The target is D-aminoacyl-tRNA deacylase.

Target sequence: MRAVVQRVDGASVVVAGETVGEITGEGLCVLVGVTHDDTPEKAAQLARKLWSVRVLENEKSCSDVNAPLLVISQFTLYGDARKGRRPTWNAAAPGPVAEPLVDEVVARLRELGAHVETGRFGADMRVSLTNHGPFTVLIDV

Starting minibinder sequence: HARVSLELKFRAPDRPGAVVTLYLDDDGRIVRVEPSDNVTPEQLEERLRQARRVAEALFAAARQ

Here is the predicted structure of the unmutated complex.
Amino acid sequence: MRAVVQRVDGASVVVAGETVGEITGEGLCVLVGVTHDDTPEKAAQLARKLWSVRVLENEKSCSDVNAPLLVISQFTLYGDARKGRRPTWNAAAPGPVAEPLVDEVVARLRELGAHVETGRFGADMRVSLTNHGPFTVLIDV
Amino acid sequence: HARVSLELKFRAPDRPGAVVTLYLDDDGRIVRVEPSDNVTPEQLEERLRQARRVAEALFAAARQ
Repeated sequence: MRAVVQRVDGASVVVAGETVGEITGEGLCVLVGVTHDDTPEKAAQLARKLWSVRVLENEKSCSDVNAPLLVISQFTLYGDARKGRRPTWNAAAPGPVAEPLVDEVVARLRELGAHVETGRFGADMRVSLTNHGPFTVLIDV
Repeated sequence: HARVSLELKFRAPDRPGAVVTLYLDDDGRIVRVEPSDNVTPEQLEERLRQARRVAEALFAAARQ
């Protein structure tokens, strides 16, 4: 399971002209990709890492300052273009496998005490974010 | 598979209120750039480099 984590000062998700998720102030925008051999245990591991990673201002974590997370599914995190110019997505789990595991990441974050906003799985999403510096972190579990 | 497009906002650190907004399509390509009036050419180039790094991180495995 992979996440790309961007430190933000606000972020939102729009689907069909409607805001479906929004965070304000310092927080994390998290894109999650799911592979075929992912498990609820790997989702729990990712959630713990997202909650405790010290990437916020003054080396704080979301858990230190109760910062919100915007969590969005992104299958292209398992795209493979290493063998040619055309990417493949064979390592990305299909929607029926991926959706419950993305939901598990969100549920596990909420169990830890996080404020979590989400996109809409399977929808075309416009994500707006204000970057809080160049901090982009990859987590692979 | 659903598509994700991005709107990235970068503040200029030495000019309060200076913002560059970059619009990325679902392939991670920059399709529109909107600098505020008080952004210098040098700041614009720096924000474009940052946006390409962010886009590569968010789309890297899919966009080669």

Every structure and binding outcome described here comes from prediction rather than measurement.

## Mutant 1: K9L

Against the starting design, the first incumbent, K9L loses on predicted affinity. Lys9, in the binder's first strand, pairs its backbone with target Leu129 and Asn131 and rests against Thr130. Leucine could in principle make the same backbone hydrogen bonds, yet the mutant cannot be placed reliably on the target, which suggests that the side chain matters too.

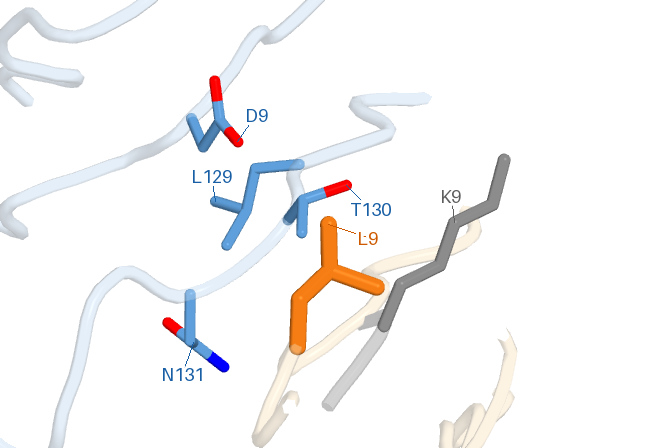
K9L overlaid on the earlier design's pose, with the old side chain gray, the new one orange, and target Asp9, Leu129, Thr130 and Asn131 blue. These views use one predicted model apiece and draw its polar contacts as dashes; the description keeps to bonds found in a majority of the models.

## Mutant 2: K9A

K9A is a predicted loss for binding relative to the incumbent. Alanine removes both the charge and most of the chain that lies against target Thr130, and again no dependable complex emerges. Leucine's branching is therefore unlikely to be the whole explanation for the previous result, and Lys9 stays.

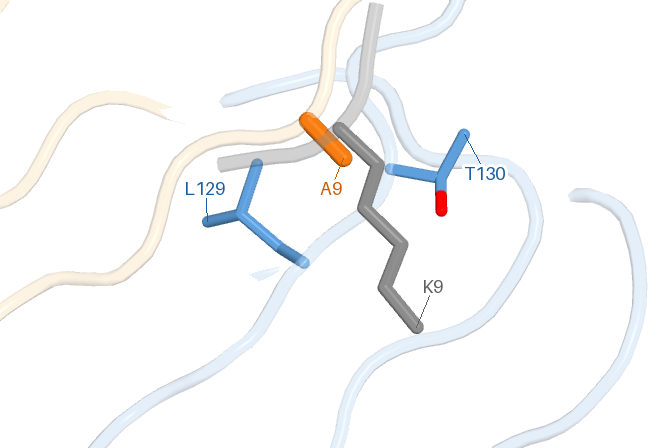
K9A beside target Leu129 and Thr130.

## Mutant 3: V4A

With V4A, computed binding comes out weaker than for the incumbent. Binder Val4 sits in the first strand against target Gln74, whereas the alanine mutant has no well-defined binding mode. Valine favors an extended backbone and offers more nonpolar surface, and either property could account for its advantage. It is retained.

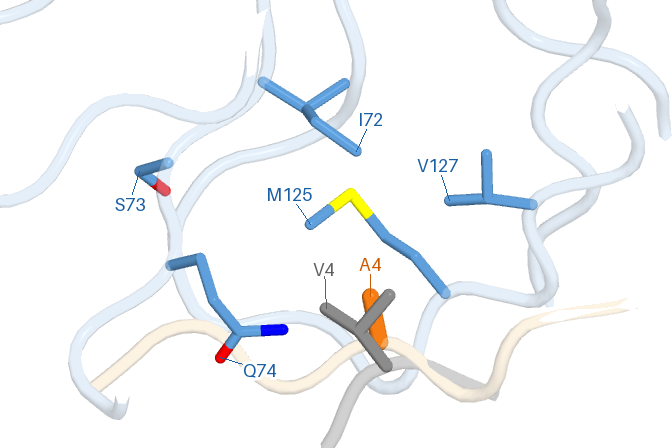
V4A among target Ile72, Ser73, Gln74, Met125 and Val127.

## Mutant 4: A2S

When modeled, A2S appears to enhance binding, and this mutant becomes the incumbent. Ala2, in the binder's N-terminal loop, touches target Gly122 and Ala123. Serine keeps only the Gly122 contact, and binder Ala62 also parts from target Thr76. A small hydroxyl group may suit the polar backbone of the target loop, but these contact changes do not explain the gain.

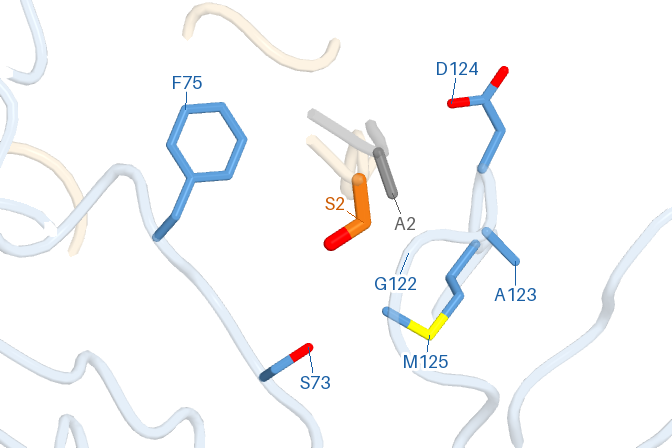
A2S with target Ser73, Phe75 and the stretch from Gly122 to Met125.

## Mutant 5: K9L with Ser2

The predicted effect of K9L on the new incumbent is strongly unfavorable. Lysine still lies along target Leu129, Thr130 and Asn131, and leucine once more leaves the binder without a credible placement. Serine at binder position 2 evidently does not compensate, so Lys9 is kept.

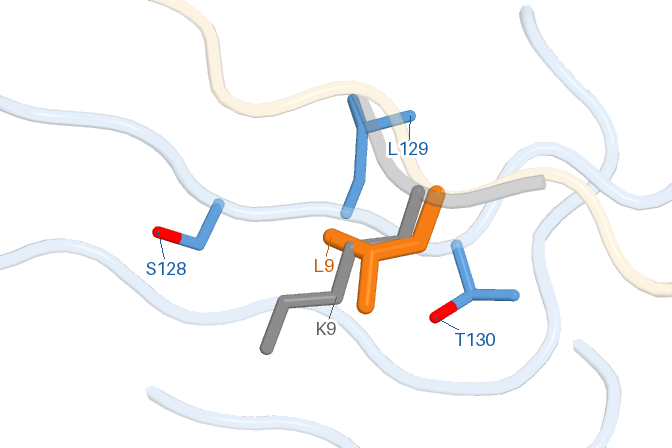
K9L beside target Ser128, Leu129 and Thr130.

## Mutant 6: A60P

Against the incumbent, A60P wins on predicted affinity and is carried forward with A2S. Ala60, in the loop after the binder's helix, has no persistent contact with the target. Proline settles against target Thr76 and Leu77, and neighboring binder Ala61 gains packing against target Asp80. The ring plausibly supplies nonpolar surface while restricting the loop to a shape that fits.

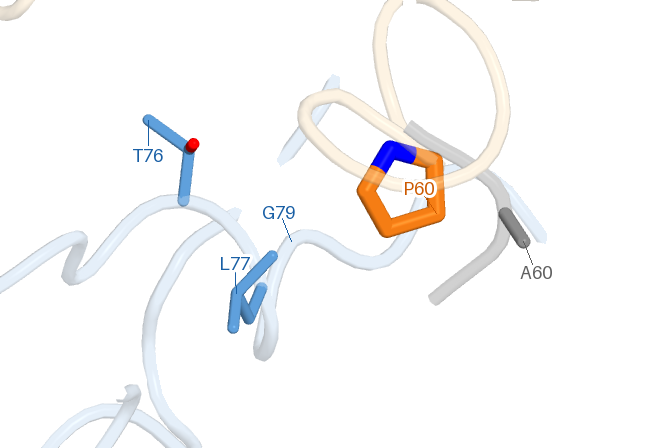
A60P near target Thr76, Leu77 and Gly79.

## Mutant 7: F10S

F10S is a large loss for predicted binding. In the incumbent, Phe10 of the first strand leans on Asn131 and Pro134 of the target. With serine, no bound arrangement is predicted with confidence. Aromatic rings often pack well against proline, and a small polar side chain probably cannot cover the same surface. Phe10 remains.

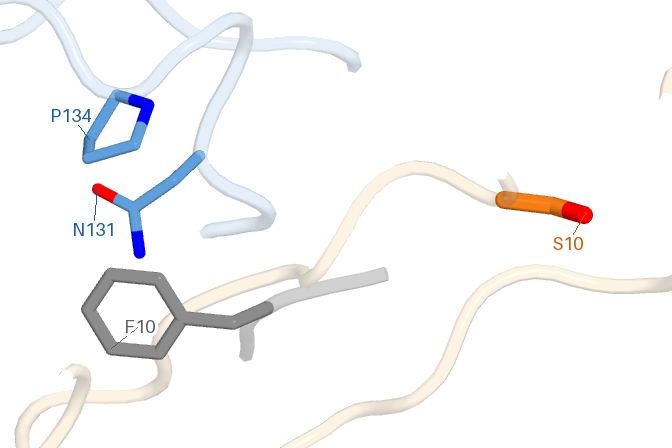
F10S superimposed on the earlier design's pose, with target Asn131 and Pro134.

## Mutant 8: S2M

With S2M, modeled binding comes out far weaker than for the incumbent. By this stage, binder Ser2 forms hydrogen bonds to target Ser73 and the backbone of Gly122. Methionine touches both residues, as well as Phe121, but makes neither bond.

Binder Arg3 and Lys9 also lose hydrogen bonds to target Ala123 and Asn131, respectively, and binder Phe10 leaves target Pro134. The longer side chain seems to unsettle the strand at both ends, and serine is kept.

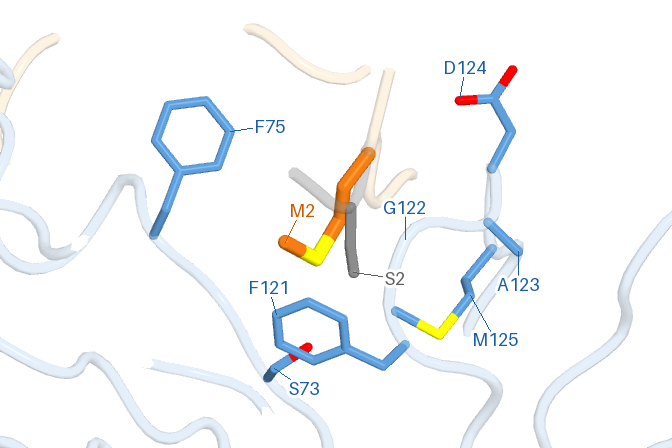
S2M with target Ser73, Phe75 and the stretch from Phe121 to Met125.

## Mutant 9: L6A

In the model, L6A appears to impair binding severely, so the incumbent stands. Leu6, midway along the binder's first strand, lies against target Val127, which alanine only grazes. Binder Lys9 loses a hydrogen bond to target Asn131, and binder Phe10 and Gln50 both separate from target Pro134. Leucine's hydrophobic bulk may thus help position the binder well beyond its immediate partner.

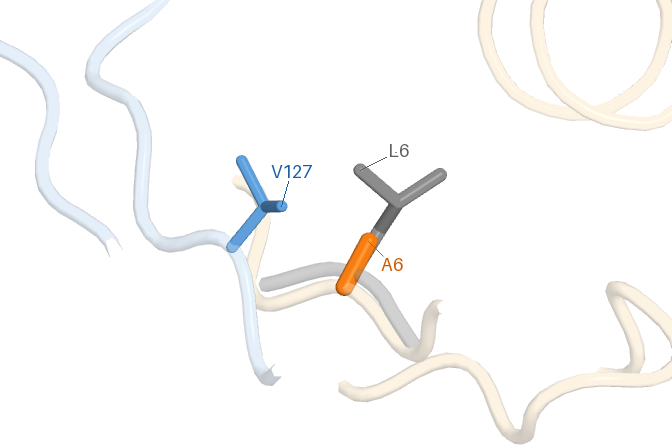
L6A opposite target Val127.

## Mutant 10: V4M

The computed effect of V4M on binding is unfavorable, and valine stays. The incumbent's Val4 contacts target Gln74 and Val127, and methionine keeps both while reaching Leu31. Binder Arg3 gains a backbone hydrogen bond to target Asp124 but loses its pairing with Ala123, and binder Ser2 gives up its bonds to target Ser73 and Gly122. The extra reach apparently costs more in nearby polar geometry than it returns in packing.

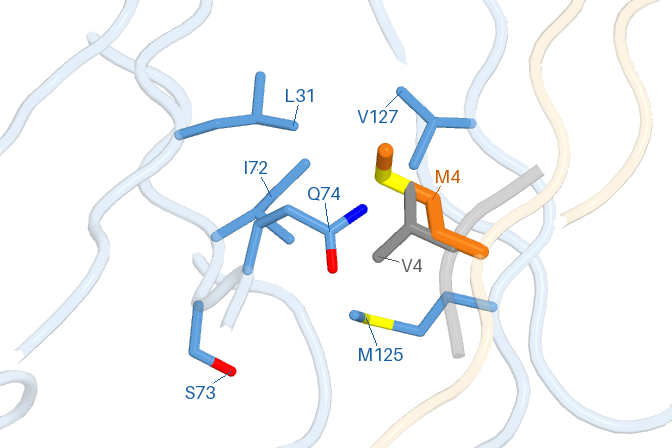
V4M among target residues including Leu31, Ser73, Gln74 and Val127.

## Mutant 11: R3E

Against the incumbent, R3E loses heavily on predicted affinity and is set aside. Arg3, at the start of the binder strand, pairs its backbone with target Ala123 and Met125 and lies against Asp124. The glutamate mutant has no reliable docked position. Repulsion between the new carboxylate and target Asp124 is a reasonable inference, particularly as Arg3 forms a salt bridge with that residue in the starting design.

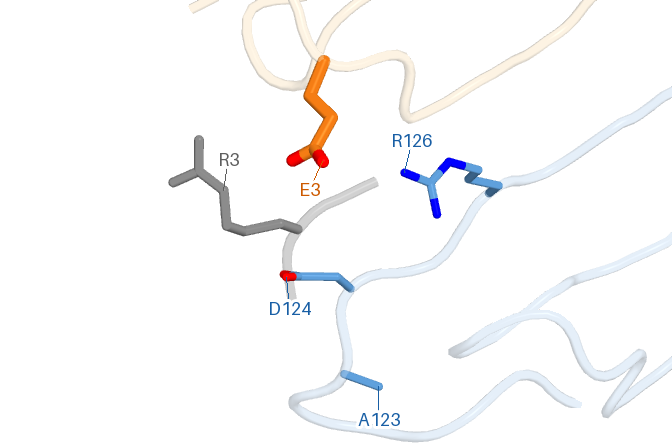
R3E laid over the earlier design's pose, with target Ala123, Asp124 and Arg126.

## Mutant 12: S5E

S5E is a large predicted loss for binding, leaving the incumbent unchanged. Binder Ser5 pairs with the target strand through backbone hydrogen bonds to Met125 and Val127. Glutamate preserves these and adds a salt bridge to target Arg126. However, binder Ser2, Arg3 and Lys9 lose hydrogen bonds to target Ser73, Ala123 and Asn131, respectively. Accommodating the glutamate may shift the strand enough to outweigh the new charge pair.

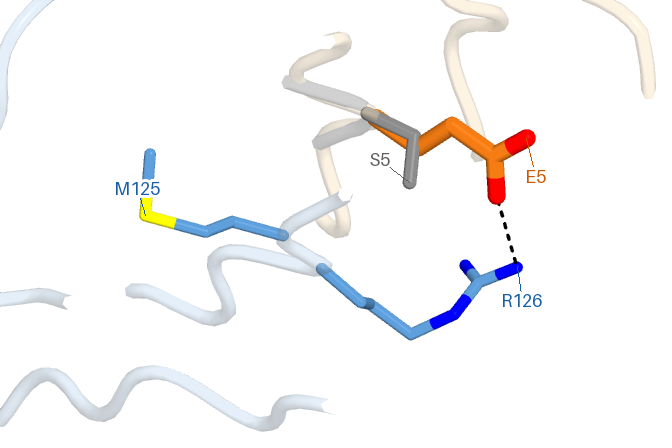
S5E beside target Met125 and Arg126.

## Mutant 13: R11S

With R11S, predicted binding comes out weaker than for the incumbent. Arg11, at the far end of the binder strand, forms a salt bridge with target Asp9 and rests on Thr130. Serine is short and neutral, and maintains no contact with the target. The loss of those local interactions is the simplest explanation, and arginine is retained.

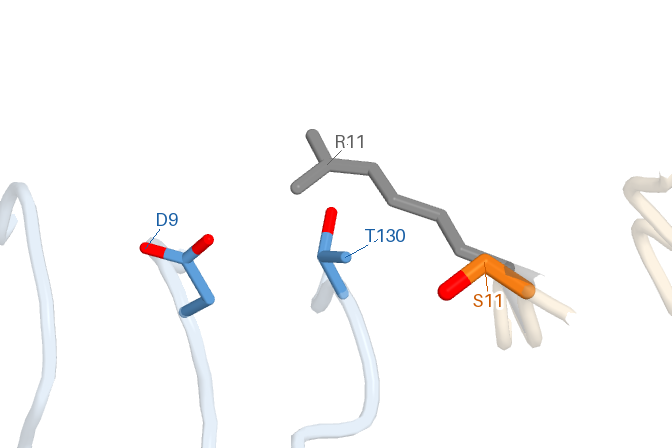
R11S with target Asp9 and Thr130.

## Mutant 14: P60Y

As modeled, P60Y appears to weaken binding greatly, and the incumbent keeps its proline. Tyrosine, despite its size, finds no lasting contact to replace those of Pro60 with target Thr76 and Leu77. Binder Ala57 now touches target Thr136, but binder Phe10 and Gln50 lose target Pro134, and binder Lys9 loses a bond to target Asn131. Since proline outperforms both a smaller and a larger residue, its shape and backbone constraint probably matter more than volume.

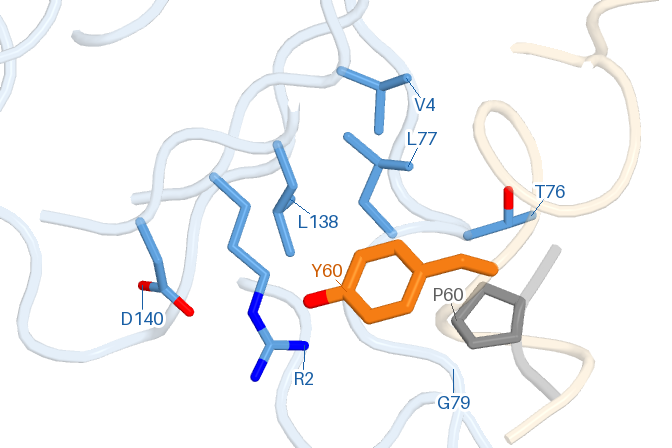
P60Y among target residues including Val4, Thr76, Leu77, Gly79 and Leu138.

## Mutant 15: K9R

The predicted effect of K9R on binding is roughly neutral, so the incumbent keeps lysine. Arginine preserves the backbone bonds to target Leu129 and Asn131 and the contact with Thr130. It adds packing against Leu129 and a hydrogen bond to Thr130, without evident benefit. Taken with the leucine and alanine mutants, this suggests that binder position 9 favors a long, positively charged side chain, although length and charge are not tested separately.

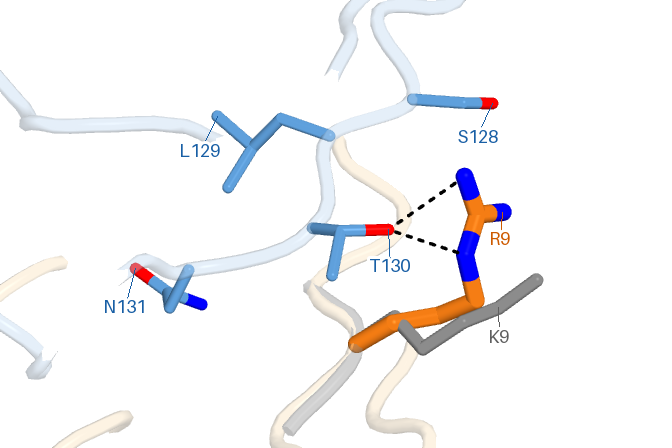
K9R along target Ser128, Leu129, Thr130 and Asn131.

## Mutant 16: F10I

Against the incumbent, F10I loses on computed affinity and is not adopted. Where binder Phe10 spans target Asn131 and Pro134, isoleucine merely brushes Asn131. Binder Leu6 gains contact with target Leu129, but binder Lys9 loses a bond to target Asn131 and binder Gln50 leaves target Pro134. The penalty is milder than with serine, consistent with hydrophobic bulk substituting only partly for the aromatic ring.

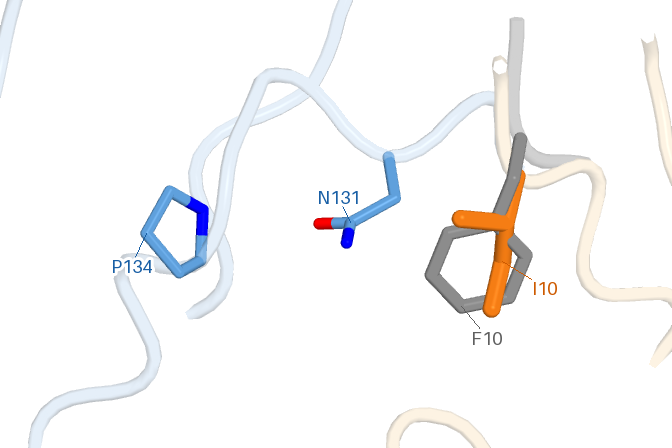
F10I near target Asn131 and Pro134.

## Mutant 17: V4R

V4R is a large loss for modeled binding relative to the incumbent. Binder Val4 fits against target Gln74 and Val127, whereas arginine yields no trustworthy complex. A long, charged side chain is probably hard to accommodate in this partly nonpolar site. Alanine and methionine also fare worse, pointing to a preference for the compact, branched shape of valine, which stays.

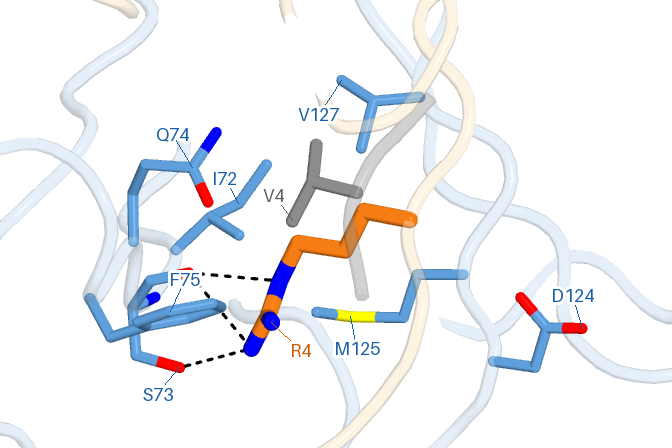
V4R among target residues including Ile72, Gln74, Met125 and Val127.

## Mutant 18: A57L

With A57L, predicted binding comes out stronger than for the incumbent, and the mutation is kept. Position 57 lies in the binder's helix, where both alanine and leucine contact Val4 of the target. The only new contact is elsewhere, between binder Glu7 and target Arg126. Leucine may fill the space against the target valine more completely, although the contacts alone do not establish this.

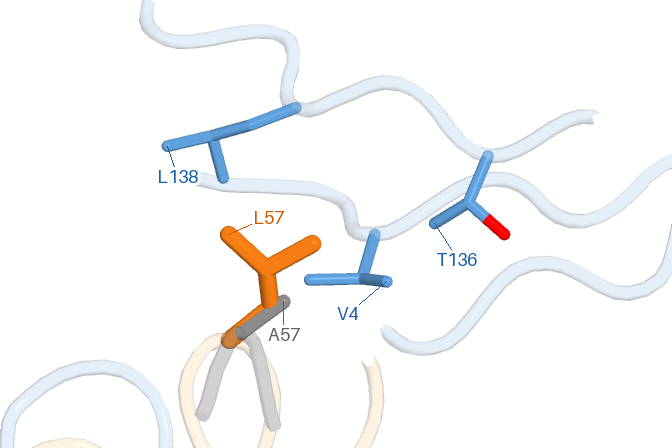
A57L beside target Val4, Thr136 and Leu138.

## The final design and the target's preferences

The best design overall combines A2S, A60P and A57L, and is predicted to bind far better than the starting design, with a confidently modeled interface.

Final sequence: HSRVSLELKFRAPDRPGAVVTLYLDDDGRIVRVEPSDNVTPEQLEERLRQARRVAELLFPAARQ

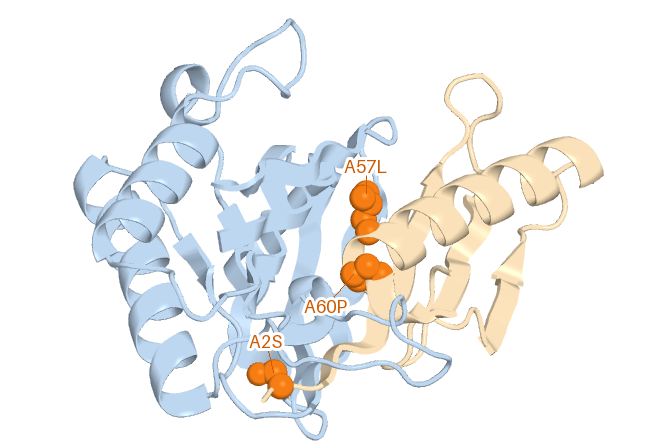
The final complex, with the target pale blue, the binder pale orange, and the side chains introduced by A2S, A57L and A60P as orange spheres.

The predictions favor a binder whose first strand pairs, backbone to backbone, with the target from Ala123 to Asn131. Binder positions 3, 5, 7 and 9 supply this pairing, with Glu7 also engaging target Arg126 and Ser128. Packing along the strand is best served by compact Val4 against target Gln74 and Val127, bulkier Leu6 against target Val127, and aromatic Phe10 over target Asn131 and Pro134. Long, basic side chains are preferred at binder position 3 near target Asp124, position 9 over target Thr130, and position 11 opposite target Asp9.

Outside the strand, the models favor a small hydrogen-bonding serine at binder position 2, beside target Ser73 and Gly122. They also favor a hydrophobic leucine at position 57 against target Val4, and a rigid proline at position 60, which in the final complex meets target Leu77 and Gly79.

The changes to avoid, on these predictions, are trimming binder positions 4, 6, 9, 10 or 11, putting large side chains at 2, 4 or 60, and placing glutamate at 3 or 5. An added contact, even a salt bridge, is not expected to strengthen binding when it comes at the expense of the hydrogen bonds at the ends of the strand.